# Editing a minibinder against a GCN5-related N-acetyltransferase

The surface covered by the binder combines a hydrophobic stretch, running from a helix into a loop, with a neighboring recess bordered by strands, loops and helices. It belongs to a GCN5-related N-acetyltransferase from *Leadbetterella byssophila*. The binder has 66 residues, arranged as three helices and a short tail.

Target sequence: MIQTYRPQWKGDFERLNRAWIEKLFVMEPQDYQLFNDPENEVIQGDGMIFFILEEGSPVATAGVKPYGEHGFELVKMAVDEKARGKGYARQLCMHAIDFAKQKGKEFIVLYTHSSLTPALALYKSLGFENVEVENGKYARADVKMQLNIWKVTKNP

Starting binder: NVSAAELKQAAKDLKEFKKELAKLKKKAYKTGDKREFYRKLTQLFNRFVGRPGWMDLFDREFGGFN

Computed backbone of the complex, before any changes:
Amino acid sequence: MIQTYRPQWKGDFERLNRAWIEKLFVMEPQDYQLFNDPENEVIQGDGMIFFILEEGSPVATAGVKPYGEHGFELVKMAVDEKARGKGYARQLCMHAIDFAKQKGKEFIVLYTHSSLTPALALYKSLGFENVEVENGKYARADVKMQLNIWKVTKNP
Amino acid sequence: NVSAAELKQAAKDLKEFKKELAKLKKKAYKTGDKREFYRKLTQLFNRFVGRPGWMDLFDREFGGFN
């Protein structure tokens, strides 16, 4: 069901994400950079891009990219309008969390916009909590959320 | 519950939001000033967010994640 990135889906990754970005927002330099080179911008190191397909075509996607030494950033989650209401965003988020656990990551962060209330509700339902946004990575990003996956308890 | 009159008003409000959004986007593409666009977008969104029924229509129109 969930599959990992293949070069033939680079265009689908961009298409699915541009659809929601351009409806409400404008494309930013970081968006262009990421879509032009997702292998280096997301996957390089231990990151990955996930897809859900219907009838051989990608209809939902999300990426995780390294965030420092100990975390991932969840990036570019999108669900095709025709595929909404099937729980795909939740499935992709849960898969990303499991992937982060398998990679030994301690947390996942994400950046989004306060107007995207269904997304905020989804992330909150999965245990993400608001944290302070230090510097806007995207001009559109006024919300940062974090999920702590695992803490290593040190002996005193 | 949202009344029929409130849904009718929410639809009118969403049309106004889309009209204003189109103006903001046109200016942003012309000037390249994305910071001003997002500042104005937040202000525009906040004018409508509390109105009965509007968020349901907004979410259907502008669904997105991150």

Nothing described here has been made or assayed; all structures and effects on binding are computed.

At the outset, the binder's helices gather around the target's Leu24, Phe25 and Val26, while its tail reaches toward Met77 and Ala119. Each candidate is built from, and compared with, the best design so far.

## F37Y+F65Y

The binder's Phe37 rests against the target's Phe25 and Val26, and Phe65 lies among Met77, Val79, Ala89, Ala119 and Leu122. Changing both to tyrosine is disfavored by the calculation. Tyr65 keeps its neighbors, whereas Tyr37 loses Val26 and gains a hydrogen bond to the Leu24 backbone. Hydroxyl groups may be costly in these nonpolar surroundings, although neither edit can be singled out.

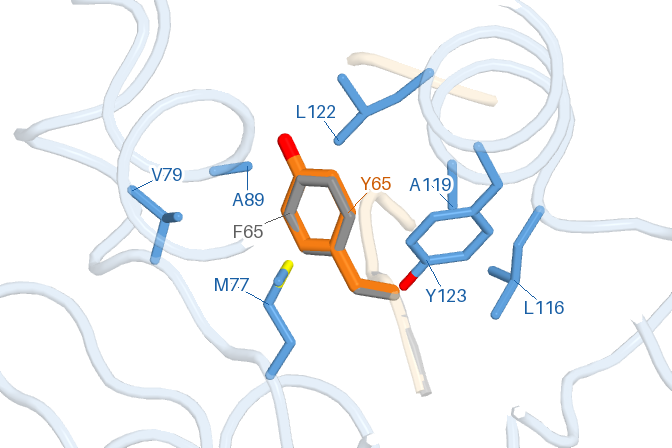
F65Y beside the target's Met77, Val79, Ala89 and Leu122, with the old side chain gray, the new one orange and target residues blue. Each close-up shows one of several predicted models, with close polar atoms joined by dashes; the discussion ignores those that don't recur across predictions.

## Y38N+T42I

In the binder's second helix, Tyr38 spans the target's Phe25, Val26, Ala139 and Arg140, and Thr42 grazes His113. The pair of edits is predicted to be beneficial and is carried forward. Asn38 gives up Phe25 and Val26, retains Ala139 and Arg140, and hydrogen-bonds to His113; Ile42 only brushes His113 and Asp142. A smaller polar residue may suit this polar edge, but the credit cannot be divided between the edits.

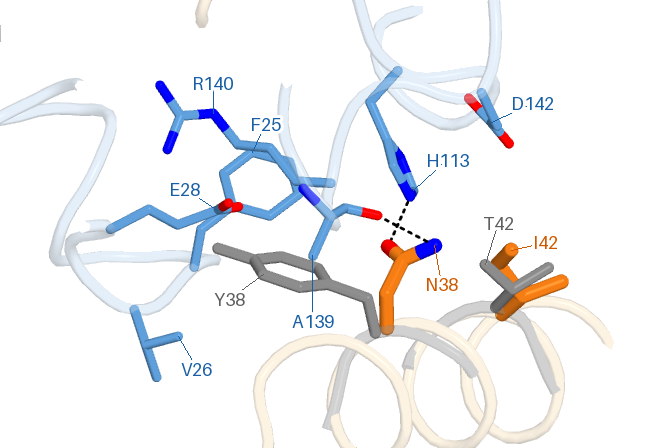
Y38N+T42I with the target's Phe25, Val26, His113, Ala139, Arg140 and Asp142.

## G64K

Gly64, in the binder's tail, makes only glancing contact with the target's Trp20, Leu116 and Ala119. Lysine here ranks worse. It lies against Trp20 and bonds to the Met77 backbone, but the binder's Phe65 and Asn66 lose hydrogen bonds to Thr112, Leu74 and Lys76. The tail may need glycine's small size or flexibility to settle into place.

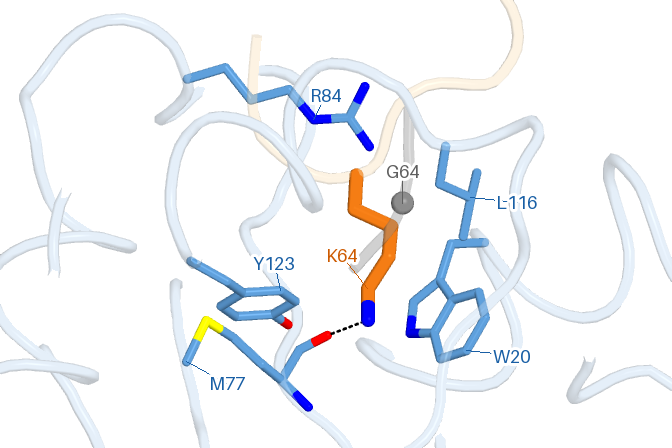
G64K near the target's Trp20, Met77 and Arg84.

## F58M

From the binder's third helix, Phe58 contacts the target's Leu24 and Ser115. Methionine is predicted to be highly damaging. Met58 holds no consistent contact with the target, suggesting that a flexible hydrophobic chain cannot fill the space as the broad phenyl ring does.

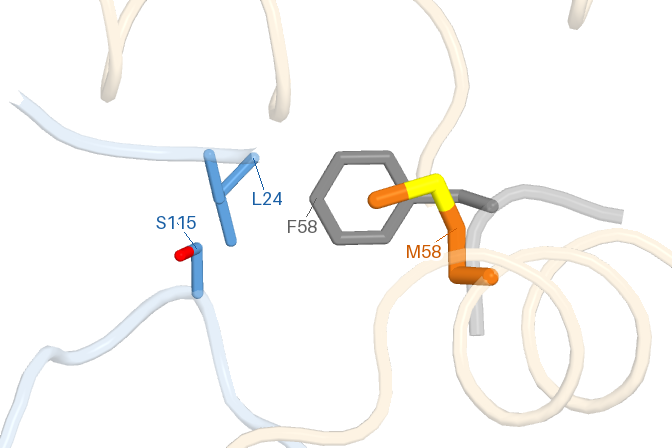
F58M with the target's Leu24 and Ser115.

## F37W+N66Y

These edits enlarge the binder's Phe37, on the target's Phe25 and Val26, and its terminal Asn66, which hydrogen-bonds to Tyr123 and the backbone of Leu74, Lys76 and Met77. The candidate ranks far worse. Trp37 loses Val26, while Tyr66 abandons those hydrogen bonds and takes over the contacts of the binder's Phe65 with Met77 and Ala89. The tail's rings appear to compete for one site, though Trp37 may also contribute.

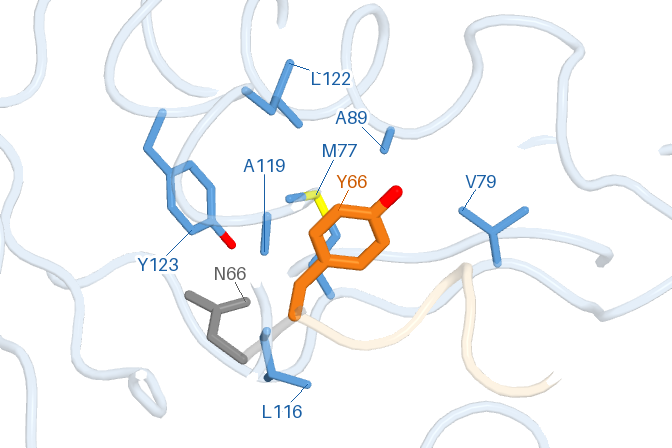
N66Y among the target's Met77, Val79, Ala89 and Ala119.

## E61D

The binder's Glu61, in the third helix, scarcely reaches the target's Lys23. Aspartate is predicted to be neutral, and Glu61 stays. Asp61 bonds to Lys23 through its own backbone, so the length of the acidic side chain probably matters little.

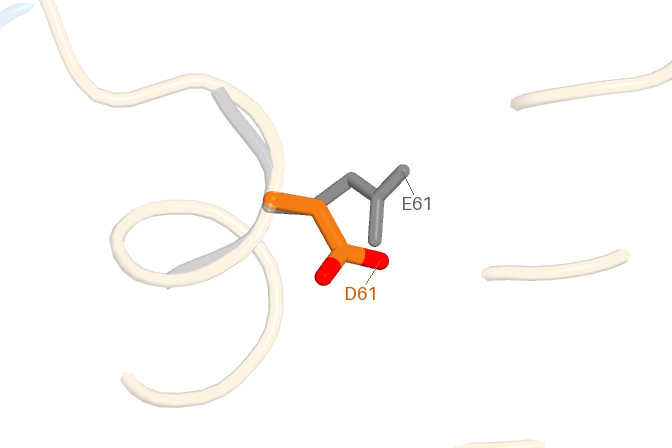
E61D, with no target residue close enough to be drawn.

## G64D

This candidate puts an acid in place of the binder's Gly64, at the fringe of the target's Trp20, Leu116 and Ala119. The calculation disfavors it. Asp64 contacts Trp20 and forms a salt bridge with Arg84, yet the tail loses the same hydrogen bonds as with lysine. Since opposite charges have a similar effect, the likely difficulty is accommodating a side chain.

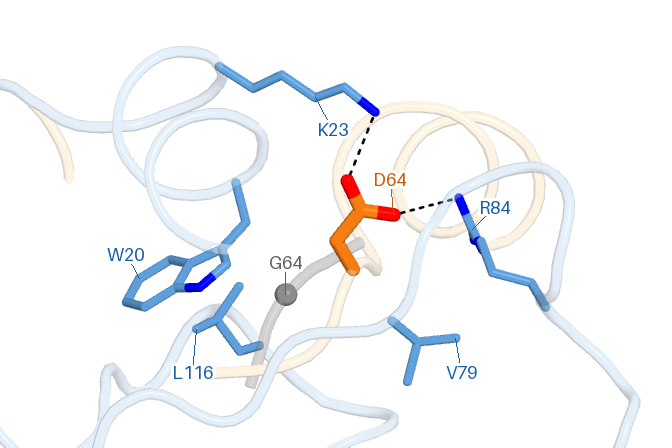
G64D near the target's Trp20, Lys23 and Arg84.

## F37K

Lysine replaces the binder's Phe37, the ring against the target's Phe25 and Val26. The predicted effect is strongly deleterious. Lys37 bonds to the Leu24 backbone but loses the ring's packing, and the binder's Lys25 and Tyr29 also lose their packing against Val26. Phe37 seems to support a whole hydrophobic cluster.

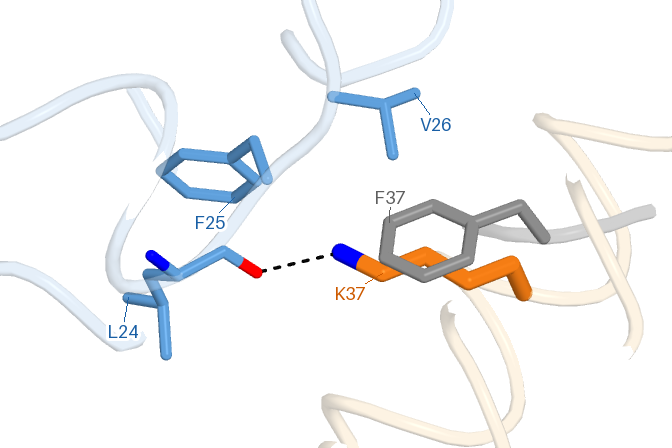
F37K with the target's Leu24, Phe25 and Val26.

## L41W+N66I

The binder's Leu41 sits against the target's Leu24 and Phe25, while Asn66 ties the tail to the backbone around Lys76. With both replaced, the design ranks much worse. Trp41 extends its contacts to His113 and Ser115, but Ile66, whose side chain cannot hydrogen-bond, shifts to Pro118 and Ala119. Loss of the polar anchor is a plausible cause, as is crowding by the tryptophan.

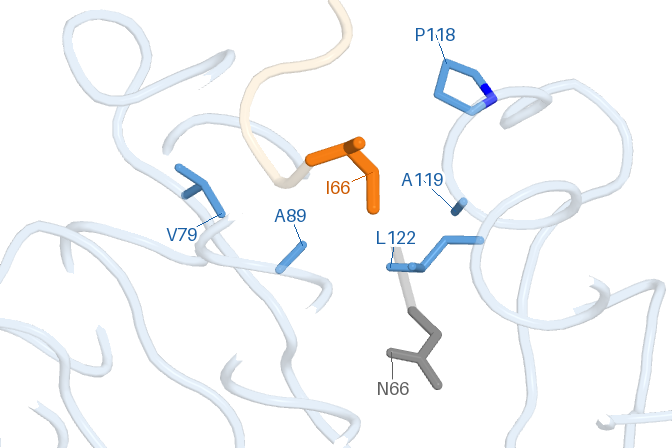
N66I near the target's Val79, Pro118 and Ala119, with the old binder laid onto the new pose.

## R35S+F58H

The binder's Arg35 skims the target's Gly136 and Ala139, and Phe58 meets Leu24 and Ser115. This combination is strongly disfavored by the calculation. Ser35 remains marginal, and His58 hardly reaches either partner. The methionine result makes the loss of Phe58 the likelier cause, although this pair does not isolate it.

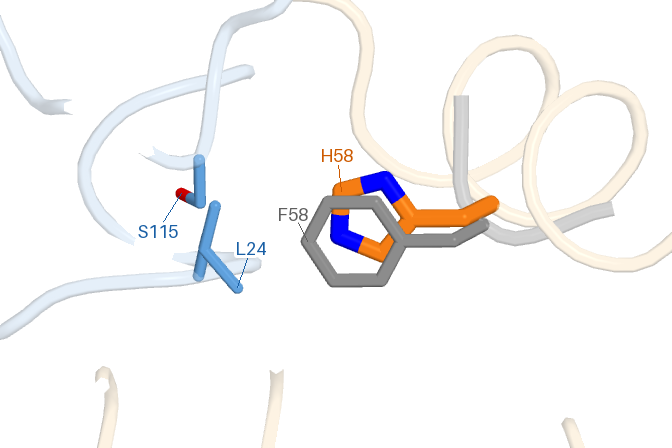
F58H beside the target's Leu24 and Ser115.

## R35M

Here the only edit is to the binder's Arg35, at the edge of the target's Gly136 and Ala139. Methionine is predicted to be tolerated, with no gain, and is not retained. Met35 settles against Ala139. The arginine's charge appears dispensable, which adds to the suspicion on His58 in the preceding candidate.

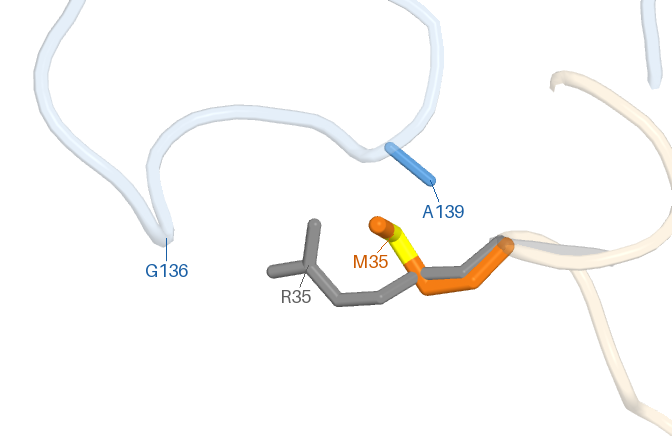
R35M with the target's Gly136 and Ala139.

## F37M+F58I

Aliphatic residues replace the binder's Phe37, on the target's Phe25 and Val26, and Phe58, on Leu24 and Ser115. The candidate ranks far worse. The calculation cannot place the binder reliably, so no new contacts can be described. Hydrophobicity alone seems insufficient to replace both rings.

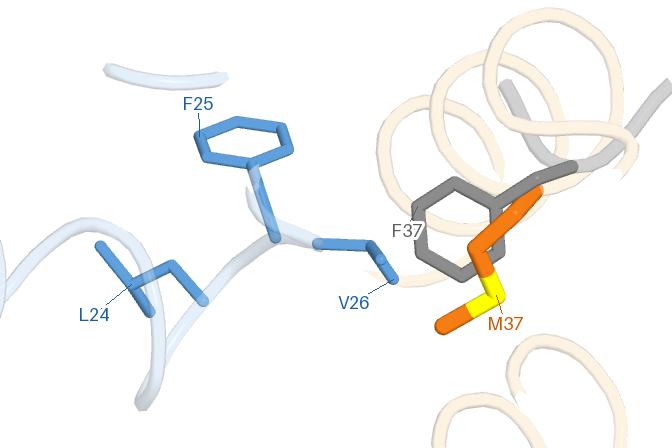
F37M with the target's Leu24, Phe25 and Val26.

## F37Q

Glutamine substitutes for the binder's Phe37, next to the target's Phe25 and Val26. This edit is predicted to be severely damaging, and the binder's placement is again uncertain. Together with the lysine result, it suggests that this patch needs a nonpolar partner.

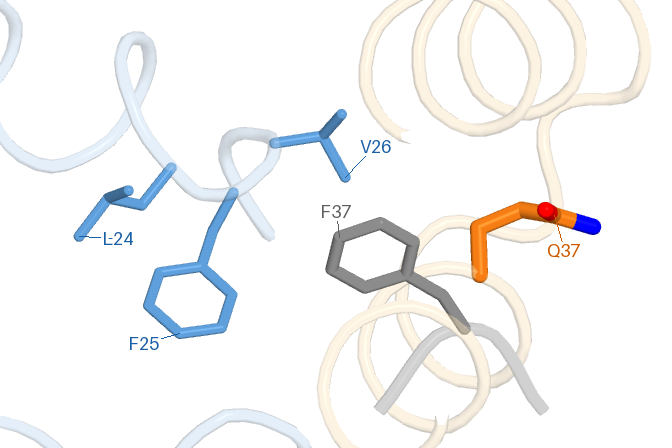
F37Q near the target's Leu24, Phe25 and Val26.

## N66Q

The binder's Asn66, bonded to the target's Tyr123 and the backbone of Leu74, Lys76 and Met77, is lengthened by a methylene group. The calculation favors the edit, and it joins Y38N+T42I in the best design so far. Gln66 bonds to the same stretch of backbone and adds packing against Trp20, Val75 and Met77, while the binder's Gly64 gains a backbone hydrogen bond with Val79. Glutamine probably offers extra reach while preserving the amide that tyrosine and isoleucine lack.

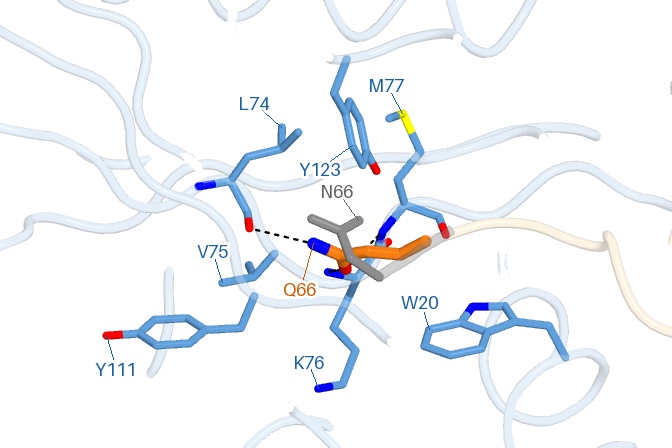
N66Q with the target's Trp20, Leu74, Val75, Lys76 and Met77.

## N38Q

The same lengthening is applied to the binder's Asn38, which touches the target's Ala139 and Arg140 and hydrogen-bonds to His113 and the Ala139 backbone. The ranking is essentially unchanged, so Asn38 remains. Gln38 keeps the packing without the hydrogen bonds, implying that those bonds contribute little on balance.

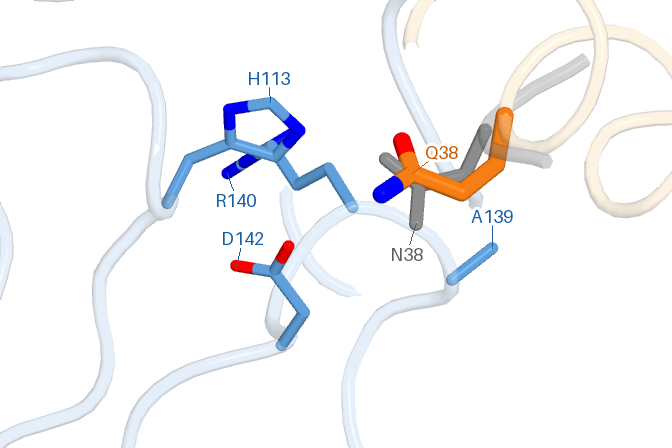
N38Q with the target's His113, Ala139 and Arg140.

## K34Y

In the second helix, the binder's Lys34 lies along the target's Val26 and Glu28. Tyrosine is predicted to be advantageous and is carried forward. Tyr34 keeps both neighbors and reaches Pro29, and the binder's Ala28 now meets Val26. The ring likely covers this surface more fully, outweighing any attraction between lysine and Glu28.

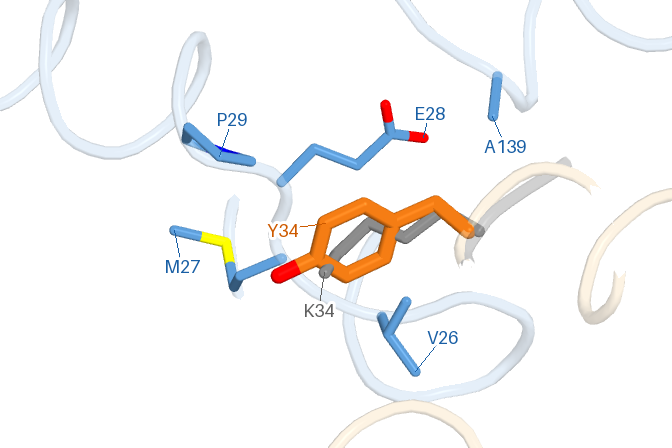
K34Y beside the target's Val26, Glu28 and Pro29.

## N38D+F62W

The binder's Asn38 adjoins the target's His113, Ala139 and Arg140, while Phe62 rests on Lys23 and Leu24. Editing both is predicted to be highly deleterious. Asp38 loses the bond to His113 and brings a negative charge close to the target's Glu28; Trp62 keeps its partners and bonds to the Lys23 backbone. Repulsion is a reasonable explanation, but the bulkier ring cannot be excluded.

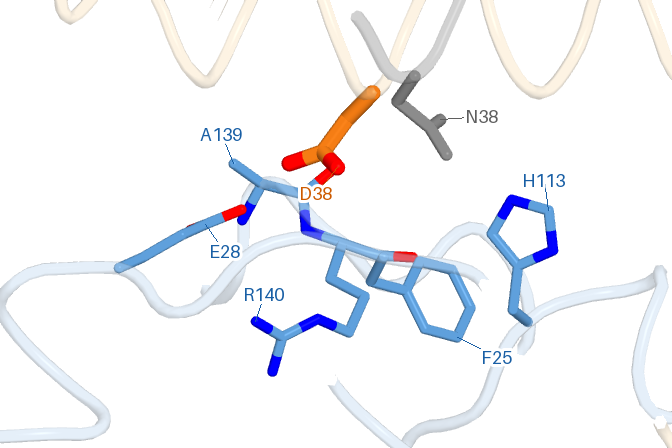
N38D with the target's Glu28, His113, Ala139 and Arg140.

## The resulting design

The best design overall carries K34Y+Y38N+T42I+N66Q. It ranks far better than the starting binder, and its interface is predicted with confidence.

Final binder: NVSAAELKQAAKDLKEFKKELAKLKKKAYKTGDYREFNRKLIQLFNRFVGRPGWMDLFDREFGGFQ

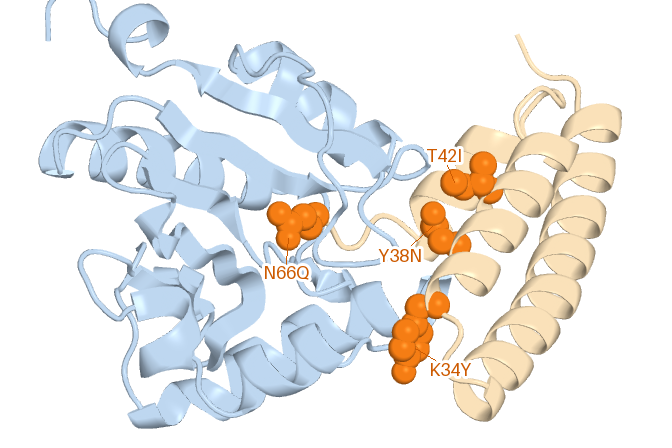
The whole final complex, with the target pale blue, the binder pale orange and the side chains that differ from the start as orange spheres.

## What the predictions favor

The predictions favor a hydrophobic cover over the target's Leu24, Phe25 and Val26. Phenylalanine at binder positions 37 and 58 is central, since every candidate that replaces either ranks worse. Leu41 and Phe62 flank these rings, though neither is varied alone, and tyrosine at 34 extends the cover to the target's Pro29.

In the binder's tail, the preferred arrangement is glycine at 64, phenylalanine at 65 against the target's Met77, Ala89 and Leu122, and an amide at 66 for the backbone around Lys76, with glutamine ahead of asparagine. At binder position 38, either neutral amide serves in a design that also has Ile42. Positions 35 and 61 appear permissive.

The calculations argue against polar or flexible replacements for the central rings and against charged side chains at 64. With less certainty, because the edits come in pairs, they also discourage a hydrophobic residue at 66 and an acid at 38 near the target's Glu28. A new hydrogen bond or salt bridge is not expected to help when it costs the packing or the tail's anchoring.